The target is a DUF1971 domain-containing protein from Alphaproteobacteria, with this sequence: MSDPDIQVSRAQPYRSTPIFDENSLPVALRERHDTKPGVWGLIRVLEGRLKLTILDPLYEAILEPDRPGVVIPQQPHFVTPIGAMKMQVDFYKEPPSTEP
The binder is an antibody Fv with a heavy chain (HC) and a light chain (LC), each numbered sequentially from its first residue: VH: QVQLQESGPGLVKPSETLSLTCSVSGASISDDYWIWIRQPAGKGLEWIGRFGSPDNPKYNPSLRSRVTMSVDTSKNQFSLKLTSVTAADTAVYYCARNEDPDTGTFRADYWGQGTLVTVSS VL: DIQMTQSPATLSASVGDRVSITCRASQSVGGMLAWYQQKPGKAPKLLIYKASTLQSGVPSRFSGSGSGSEFTLTISSLQPDDFAIYYCQQGFDAPYTFGQGTKVEIK

Structure prediction before any mutation:
Amino acid sequence: MSDPDIQVSRAQPYRSTPIFDENSLPVALRERHDTKPGVWGLIRVLEGRLKLTILDPLYEAILEPDRPGVVIPQQPHFVTPIGAMKMQVDFYKEPPSTEP
Amino acid sequence: QVQLQESGPGLVKPSETLSLTCSVSGASISDDYWIWIRQPAGKGLEWIGRFGSPDNPKYNPSLRSRVTMSVDTSKNQFSLKLTSVTAADTAVYYCARNEDPDTGTFRADYWGQGTLVTVSS
Amino acid sequence: DIQMTQSPATLSASVGDRVSITCRASQSVGGMLAWYQQKPGKAPKLLIYKASTLQSGVPSRFSGSGSGSEFTLTISSLQPDDFAIYYCQQGFDAPYTFGQGTKVEIK
Repeated sequence: MSDPDIQVSRAQPYRSTPIFDENSLPVALRERHDTKPGVWGLIRVLEGRLKLTILDPLYEAILEPDRPGVVIPQQPHFVTPIGAMKMQVDFYKEPPSTEP
Repeated sequence: QVQLQESGPGLVKPSETLSLTCSVSGASISDDYWIWIRQPAGKGLEWIGRFGSPDNPKYNPSLRSRVTMSVDTSKNQFSLKLTSVTAADTAVYYCARNEDPDTGTFRADYWGQGTLVTVSS
Repeated sequence: DIQMTQSPATLSASVGDRVSITCRASQSVGGMLAWYQQKPGKAPKLLIYKASTLQSGVPSRFSGSGSGSEFTLTISSLQPDDFAIYYCQQGFDAPYTFGQGTKVEIK
């Protein structure tokens, strides 16, 4: 028995960056920056590894294809390529889904 | 819908400070990045600097020692000061909006009409 | 600073011609490149961003291509409104420098 009238909405991004590699990632994203008020970022690694540094509170994480990063609105952060990689950021006006 | 307009004195004496203000309507100055660009007569465009949260401002190294940008959020305006001016600072000065570089897009999509500032005795 | 070099400096052409302007960066800028058109006494007008994305309201005869350190602006069929000066600008690293400009003038 299906229930077609029940639909769980997932947050959808309203904008995405181009896909960047370790050469094309702009310097602004490698330096301290944040998102606008009310904007979440989902940092996805498509290939390789990318270090995410959150500055307040201070926290580092290694991002990989199966381990994306989430930044909350106005959260100071930057990213650092670890060797060859490809990545993309998706922007949301609500918290992105964190469940697999 | 987004409109920018430069204002300030058109004539500045050598060694004094050039001061300009950009008034913004149709967008909040707290969003996006906001820039100053200048163009001497018959010459190309020179990026002066920008601001945007949280690491503001950022200046062209060639002007860094003489330039200050500031913002007045209550008036939705941002300003440029350039100290110790010479005839080389005579140019049309533009303010512009630059889309947030965090989106991986870099574009100055809205410009003021420009204001000529002449440095002369 | 990343230097942006445009060629040619001046381009003489007729209405209907296909014209191309090249912009070269002194180092890779990825896809962070914009093109502007400027007419006398006016502010620059954005044409292309992200190297190849057409700004809303810009005629489809304008196109951009390239990545890394070499970029091209193409006008497929030059119109009278297109005689102007064209500038590229890189957005990879501050200062966000412009090319020196290319004047497209009537032959």

Every structure and every ranking here is computed, and no experiment stands behind any of them. Each variant is compared with the parent, meaning the best design so far.

The first variant carries one replacement, LC F92Y, in CDR-L3. In the parent, LC Phe92 packs against target Ser24, Leu25, Pro26 and Val27, and its backbone hydrogen-bonds with that of Val27. The modelled interface deteriorates, so the parent stays. LC Tyr92 keeps the backbone bond and its packing on Pro26 and Val27, and its side chain hydrogen-bonds to the backbone of Leu25, but packing on Ser24 and Leu25 is gone. The added hydroxyl probably suits this largely apolar patch less well.

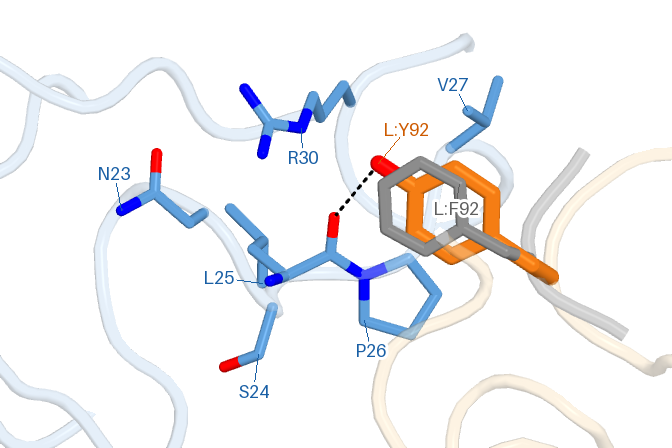
LC F92Y beside target Ser24, Leu25, Pro26 and Val27, with the old side chain in gray, the new one in orange and the target's residues in blue. The close-ups each come from a single predicted structure, whose polar contacts are dashed; the text counts only contacts that most of the models share.

The next variant combines HC D55Q in CDR-H2 with HC D100N and HC T103S in CDR-H3. HC Asp55 forms a salt bridge with target Arg32, HC Asp100 packs against Lys36, and HC Thr103 rests on Arg15 and Phe91. The variant comes out far behind in the prediction, and the parent is kept. The model finds no dependable placement, so there are no new contacts to read. Removing two negative charges that face basic residues may contribute, but the three replacements cannot be separated.

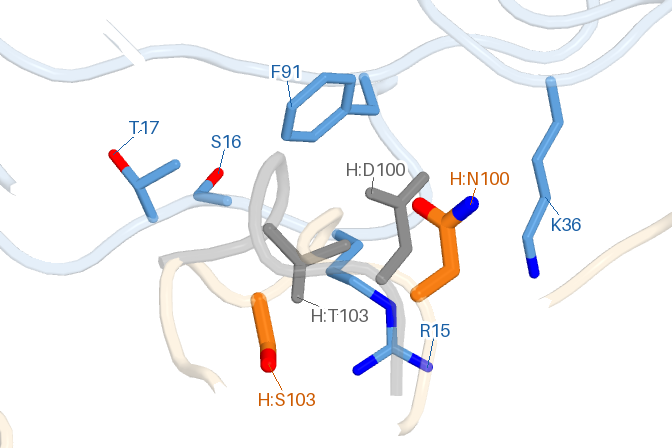
HC T103S and HC D100N near target Arg15, Lys36 and Phe91.

LC G30S changes CDR-L1, where LC Gly30 only grazes target Ser24. This variant comes out behind, leaving the parent in place. LC Ser30 does pack against Ser24, so a contact is gained while the ranking falls. The contacts do not explain why.

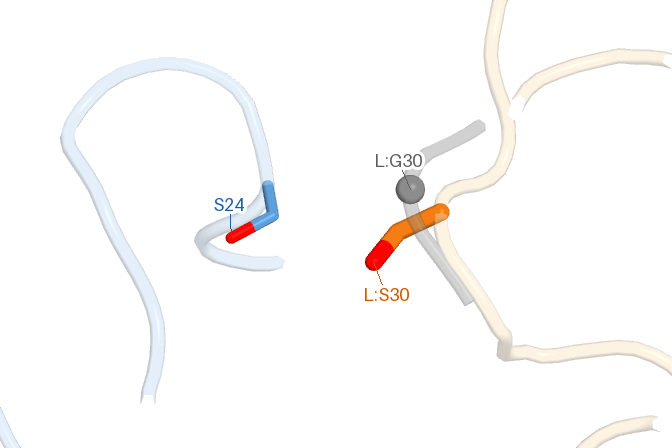
LC G30S beside target Ser24.

HC D55S, HC G104A and LC Y96E come together. HC Asp55 holds its salt bridge with target Arg32; HC Gly104, in CDR-H3, lies at the edge of Thr17, Pro18 and Phe20; LC Tyr96, in CDR-L3, makes marginal contact with Ala28. The modelled interface deteriorates, and the parent is unchanged. HC Ala104 now packs on Leu29, but HC Ser55 and LC Glu96 make no lasting contact. As the binder shifts, the HC Tyr33 side chain hydrogen-bonds to the backbone of Asp34, the backbones of HC Asn98 and Glu99 bond to Lys36, and HC Thr103 leaves Arg15 and Phe91. Losing the charge pair at HC 55 is a plausible cost, though not an isolated one.

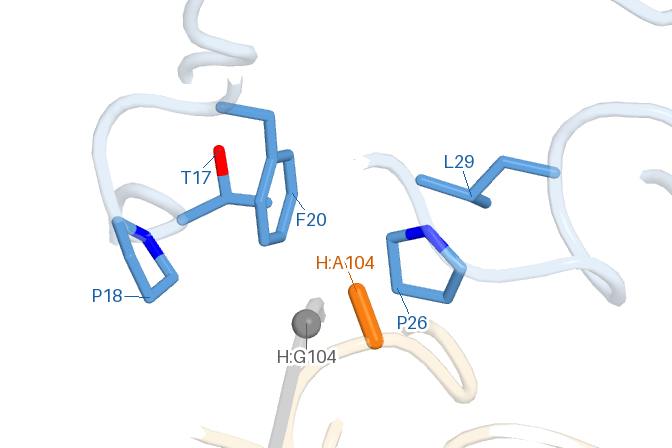
HC G104A with target Thr17, Pro18, Phe20, Pro26 and Leu29.

Another triple joins HC S53K in CDR-H2, HC G104W in CDR-H3 and LC F92A in CDR-L3. HC Ser53 has no lasting target contact, HC Gly104 sits loosely near target Thr17, Pro18 and Phe20, and LC Phe92 covers Ser24 through Val27. The prediction places this variant far behind the parent, which remains. No trustworthy complex emerges. Alanine offers much less apolar surface than phenylalanine, which may matter, but the large tryptophan and the new lysine are equally open to suspicion.

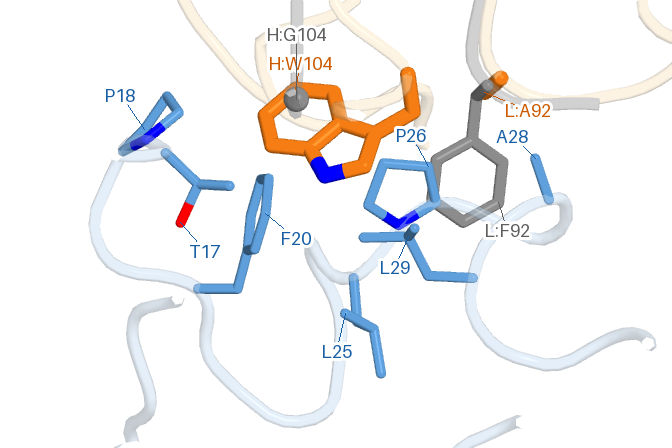
HC G104W and LC F92A, laid onto the earlier design's pose, near target Thr17, Phe20, Leu25, Pro26 and Leu29.

HC D32E, HC D55G and LC F92W follow. HC Asp32, in CDR-H1, forms a salt bridge with target Lys36; HC Asp55 pairs with Arg32; LC Phe92 packs along Ser24 to Val27. The modelled interface deteriorates sharply, and the parent carries on. The binder's position is again unresolved. Glutamate preserves the charge at HC 32, whereas glycine cannot pair with Arg32, so HC 55 is one likely weak point. The larger aromatic ring at LC 92 cannot be judged separately.

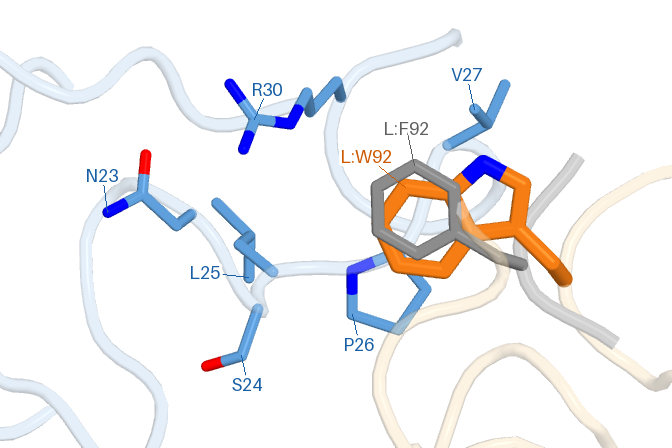
LC F92W near target Ser24, Leu25, Pro26 and Val27.

HC E99R and HC T103L alter CDR-H3, while LC F92K alters CDR-L3. HC Glu99 forms a salt bridge with target Arg15, HC Thr103 packs on Arg15 and Phe91, and LC Phe92 occupies the Ser24–Val27 patch. This variant falls far behind in the prediction, so the parent stands. The model gives no reliable interface. Arginine at HC 99 would set positive charge against positive Arg15, a likely penalty, but its share is unknown.

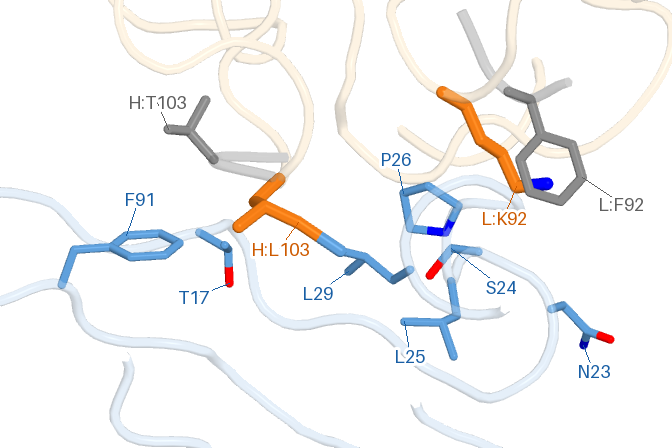
LC F92K and HC T103L near target Leu25, Pro26, Val27, Leu29 and Phe91.

HC S53H, HC D100Y and HC D102W are tried together. HC Ser53 lacks a steady partner on the target; HC Asp100 packs against Lys36, and HC Asp102 against Leu29 and His33. The outcome is a large predicted loss, with the parent retained. Where the binder would sit is uncertain. Two aromatic residues have replaced two acids, and the lost negative charge near Lys36 may be part of the problem.

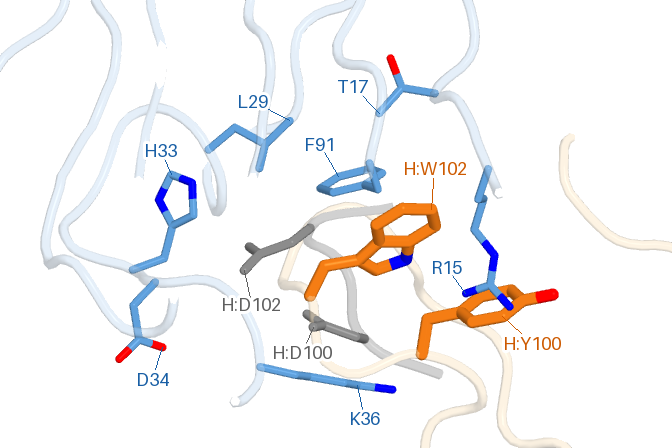
HC D102W and HC D100Y, laid onto the earlier design's pose, near target Arg15, Leu29, His33 and Lys36.

HC D32N, HC E99D and LC Y96R form the next set. HC Asp32 pairs with target Lys36, HC Glu99 pairs with Arg15, and LC Tyr96 is only marginally close to Ala28. The variant ranks far behind, and the parent does not change. No firm binding position is modelled. Asparagine lacks the charge needed for a salt bridge with Lys36, whereas aspartate at HC 99 retains its charge on a shorter side chain; the neutral residue is the more obvious concern.

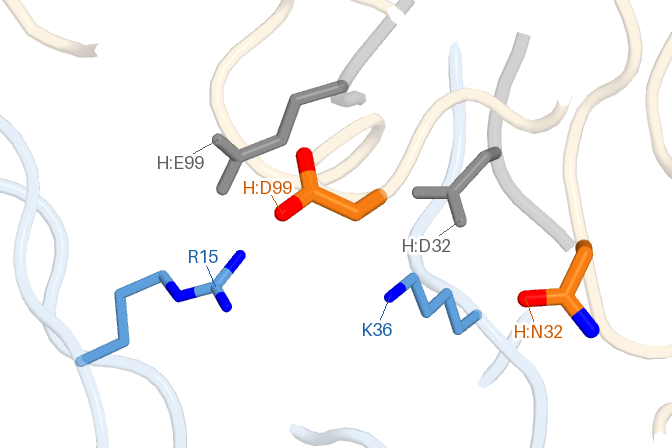
HC E99D and HC D32N near target Arg15 and Lys36.

HC D32E and HC Y33R in CDR-H1 are combined with HC T103S in CDR-H3. HC Asp32 pairs with target Lys36, HC Tyr33 has no steady contact, and HC Thr103 packs on Arg15 and Phe91. The modelled interface improves, and this variant becomes the parent. HC Glu32 keeps the salt bridge. HC Arg33 forms one with Asp34, hydrogen-bonds to that residue's backbone and packs on Lys36. HC Ser103 exchanges its packing for a backbone-to-backbone bond with Asp34. The pose shifts too: the HC Asp100 backbone bonds to Lys36, and HC Pro101 packs on Tyr14 and Arg15. The new opposite-charge pair at HC 33 is a likely benefit, shared with its companions.

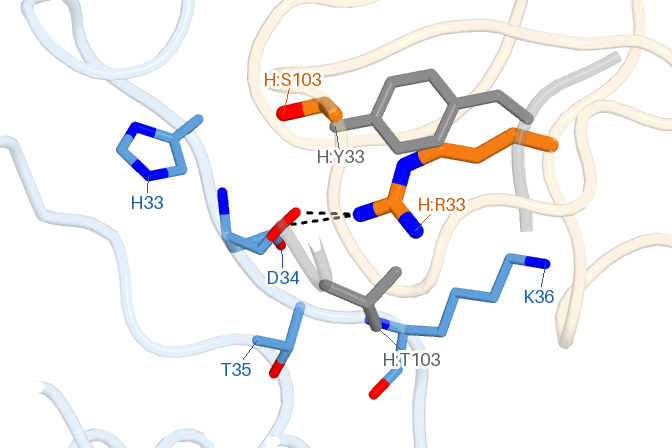
HC T103S and HC Y33R, with the old binder laid onto the new pose, near target Asp34, Thr35 and Lys36.

HC E99Y is a single replacement in CDR-H3. HC Glu99 now forms a salt bridge with target Arg15 and a backbone hydrogen bond to Lys36. The variant comes out behind in the prediction, and the parent is retained. HC Tyr99 has no steady contact. HC Asp102 picks up a salt bridge with Arg15, but HC Arg33 no longer packs on Lys36, and HC Asp100 and Pro101 lose their backbone bonds to it. A neutral tyrosine cannot supply the lost charge, which probably explains part of the decline.

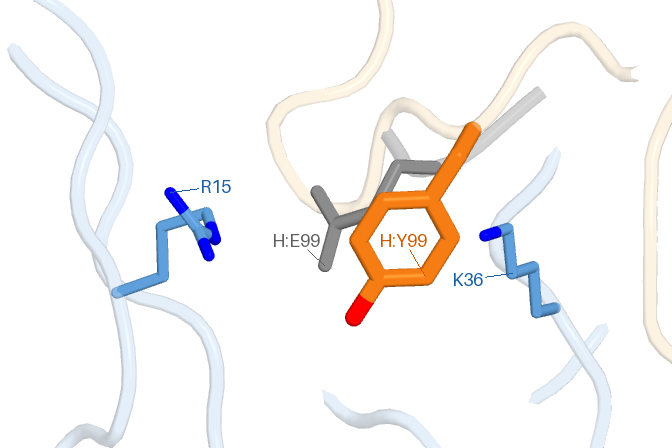
HC E99Y near target Arg15 and Lys36.

HC G104L also acts alone. HC Gly104, in CDR-H3, has only slight contact with target Pro26, Ala28 and Leu29. The variant comes out ahead and is the new parent. HC Leu104 packs on Ala28 and His33, although the HC Arg33 side chain loses its bond to the backbone of Asp34. The added apolar contact may outweigh that loss.

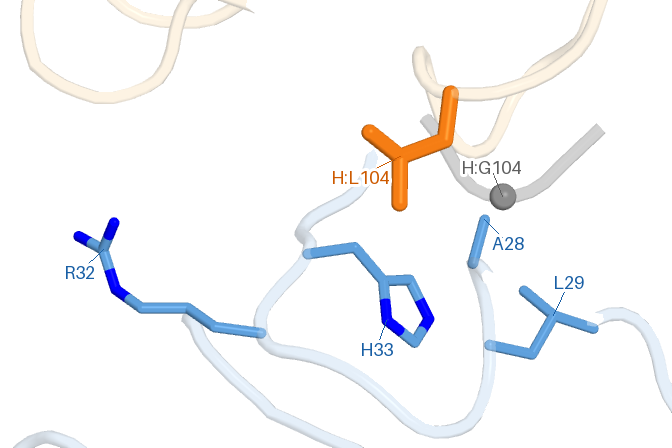
HC G104L near target Ala28, Leu29, Arg32 and His33.

HC E32V tests CDR-H1 by itself, at the glutamate paired with target Lys36. The modelled interface deteriorates greatly, so the parent remains. HC Val32 finds no steady contact and the binder adopts a different pose. Valine has no charge to offer Lys36, the likeliest reason for the fall.

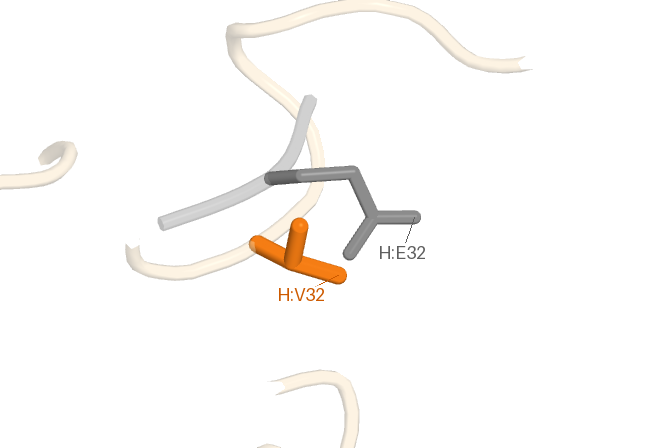
HC E32V, with the old binder laid onto the new pose and no target residue close enough to be drawn.

HC R107K exchanges one basic residue for another in CDR-H3, where HC Arg107 lies near target Arg15 without a favorable charge pairing. The two designs are practically level in the prediction, and the parent is kept. HC Lys107 faces Arg15 with the same positive charge, which fits the lack of change.

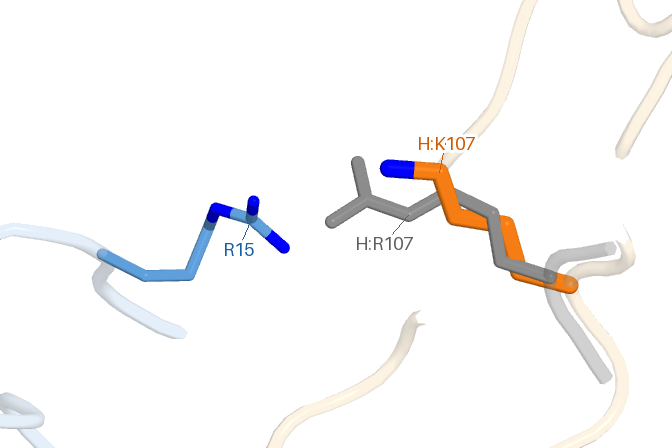
HC R107K near target Arg15.

HC S30I and HC R33D change CDR-H1, with HC P101T in CDR-H3. HC Ser30 hardly meets target Pro37; HC Arg33 packs on Lys36; HC Pro101 packs on Tyr14, Arg15 and Phe91 and shares a backbone bond with Lys36. The result is far worse in the prediction, and the parent holds. HC Ile30 makes no steady contact. HC Asp33 forms a salt bridge with Lys36, but HC Glu32 loses its own. HC Thr101 packs on Tyr14 and Arg15 and hydrogen-bonds to Arg15, without the Phe91 packing or the Lys36 backbone bond. HC Asn98 also loses its backbone bond to Lys36, and HC Asp102 its packing on Phe91. The new acid perhaps competes with HC Glu32 for one lysine.

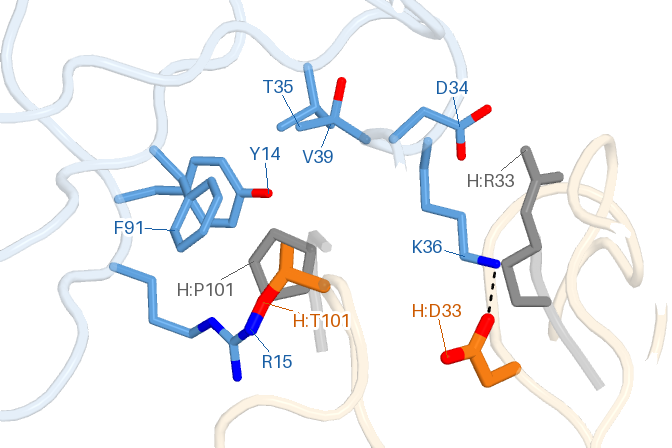
HC P101T and HC R33D near target Tyr14, Arg15, Asp34, Lys36 and Phe91.

HC R33Y, HC D100N and LC F92L are made together. HC Arg33 packs on target Lys36, HC Asp100 is only marginally near that lysine, and LC Phe92 still packs on Ser24 through Val27. The prediction drops far below the parent, which stays. The complex cannot be placed with confidence. Leucine is apolar but not aromatic, and tyrosine lacks arginine's charge; either could matter, and neither is isolated.

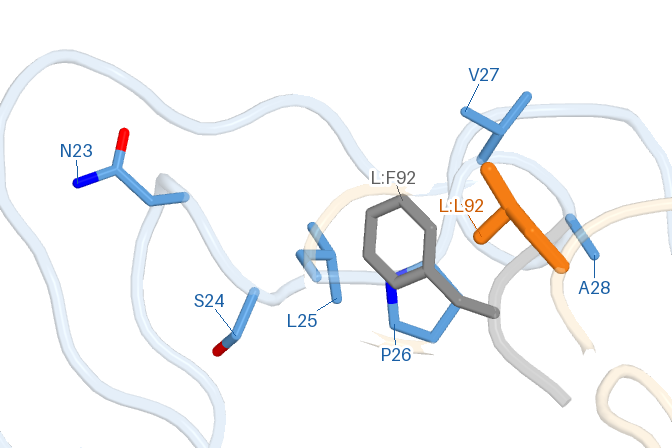
LC F92L near target Ser24, Leu25, Pro26, Val27 and Ala28.

HC S30V, HC D55T and LC D93Y affect three loops: CDR-H1, CDR-H2 and CDR-L3. HC Ser30 is marginal to target Pro37, HC Asp55 pairs with Arg32, and LC Asp93 packs on Val27. The variant comes out far behind, with no change of parent. HC Val30 remains marginal and LC Tyr93 still packs on Val27. HC Thr55 packs on Arg32, Asp34 and Pro76 and hydrogen-bonds to Asp34. The HC Arg33 side chain bonds to the backbone of Thr35, while HC Leu104 loses Ala28 and His33. Neutral threonine gains neighbors but cannot restore the salt bridge, a probable part of the loss.

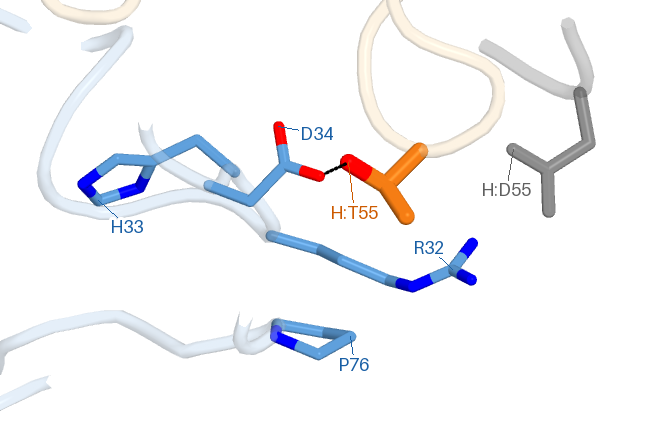
HC D55T, with the old binder laid onto the new pose, near target Arg32, His33, Asp34 and Pro76.

HC I29V in CDR-H1 joins HC L104G and HC R107T in CDR-H3. HC Ile29 has no steady target contact, HC Leu104 packs on Ala28 and His33, and HC Arg107 faces the like-charged Arg15. The modelled interface improves, and this variant becomes the parent. HC Val29 and Thr107 make no steady contact, and HC Gly104 is only marginally near Ala28, Leu29 and His33. Elsewhere, the HC Asn56 side chain bonds to the backbone of Arg32, HC Asp100 forms a salt bridge with Arg15, and HC Ser103 regains a backbone-to-backbone bond with Asp34. Removing positive charge near Arg15 may help, but the set does not isolate it.

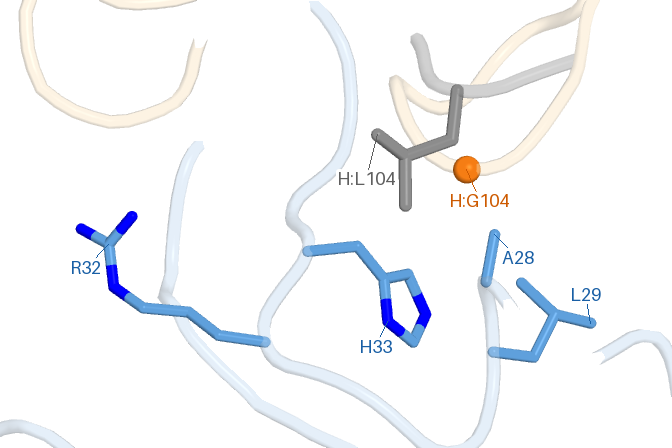
HC L104G near target Ala28, Leu29, Arg32 and His33.

This last variant is the best design overall, ranked far ahead of the start, and it differs from it by HC I29V, D32E, Y33R, T103S and R107T: VH: QVQLQESGPGLVKPSETLSLTCSVSGASVSDERWIWIRQPAGKGLEWIGRFGSPDNPKYNPSLRSRVTMSVDTSKNQFSLKLTSVTAADTAVYYCARNEDPDSGTFTADYWGQGTLVTVSS VL: DIQMTQSPATLSASVGDRVSITCRASQSVGGMLAWYQQKPGKAPKLLIYKASTLQSGVPSRFSGSGSGSEFTLTISSLQPDDFAIYYCQQGFDAPYTFGQGTKVEIK

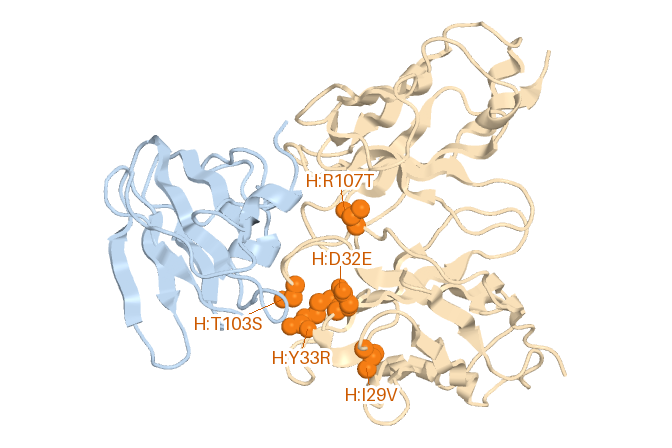
The whole final complex, with the target in pale blue, the binder in pale orange and the side chains that differ from the start as orange spheres.

What the predictions favor is a heavy chain that answers the target's charges. An acid at HC 32 meets Lys36; glutamate serves in the final design, and valine alone there is very costly. An acid at HC 99 meets Arg15, and tyrosine alone is worse. HC Asp55 pairs with Arg32, and every variant that removes it ranks lower, though always in company. HC Asp100 likewise looks worth keeping, with the same doubt. Arginine at HC 33 complements Asp34, while HC Lys58, never varied, pairs with Glu31.

On the light chain, Phe92 suits the patch from Ser24 to Val27. Tyrosine alone is worse there, while alanine, leucine, lysine and tryptophan appear only in losing combinations. LC Gly30 is also better left alone.

Some positions stay open. HC Ser103 appears in both a losing and a winning set. At HC 104, leucine helps by itself, yet the return to glycine accompanies a further gain, so neither is settled. The clearest things to avoid are neutral residues at HC 32 and HC 99; added positive charge facing Arg15 is a reasonable further caution.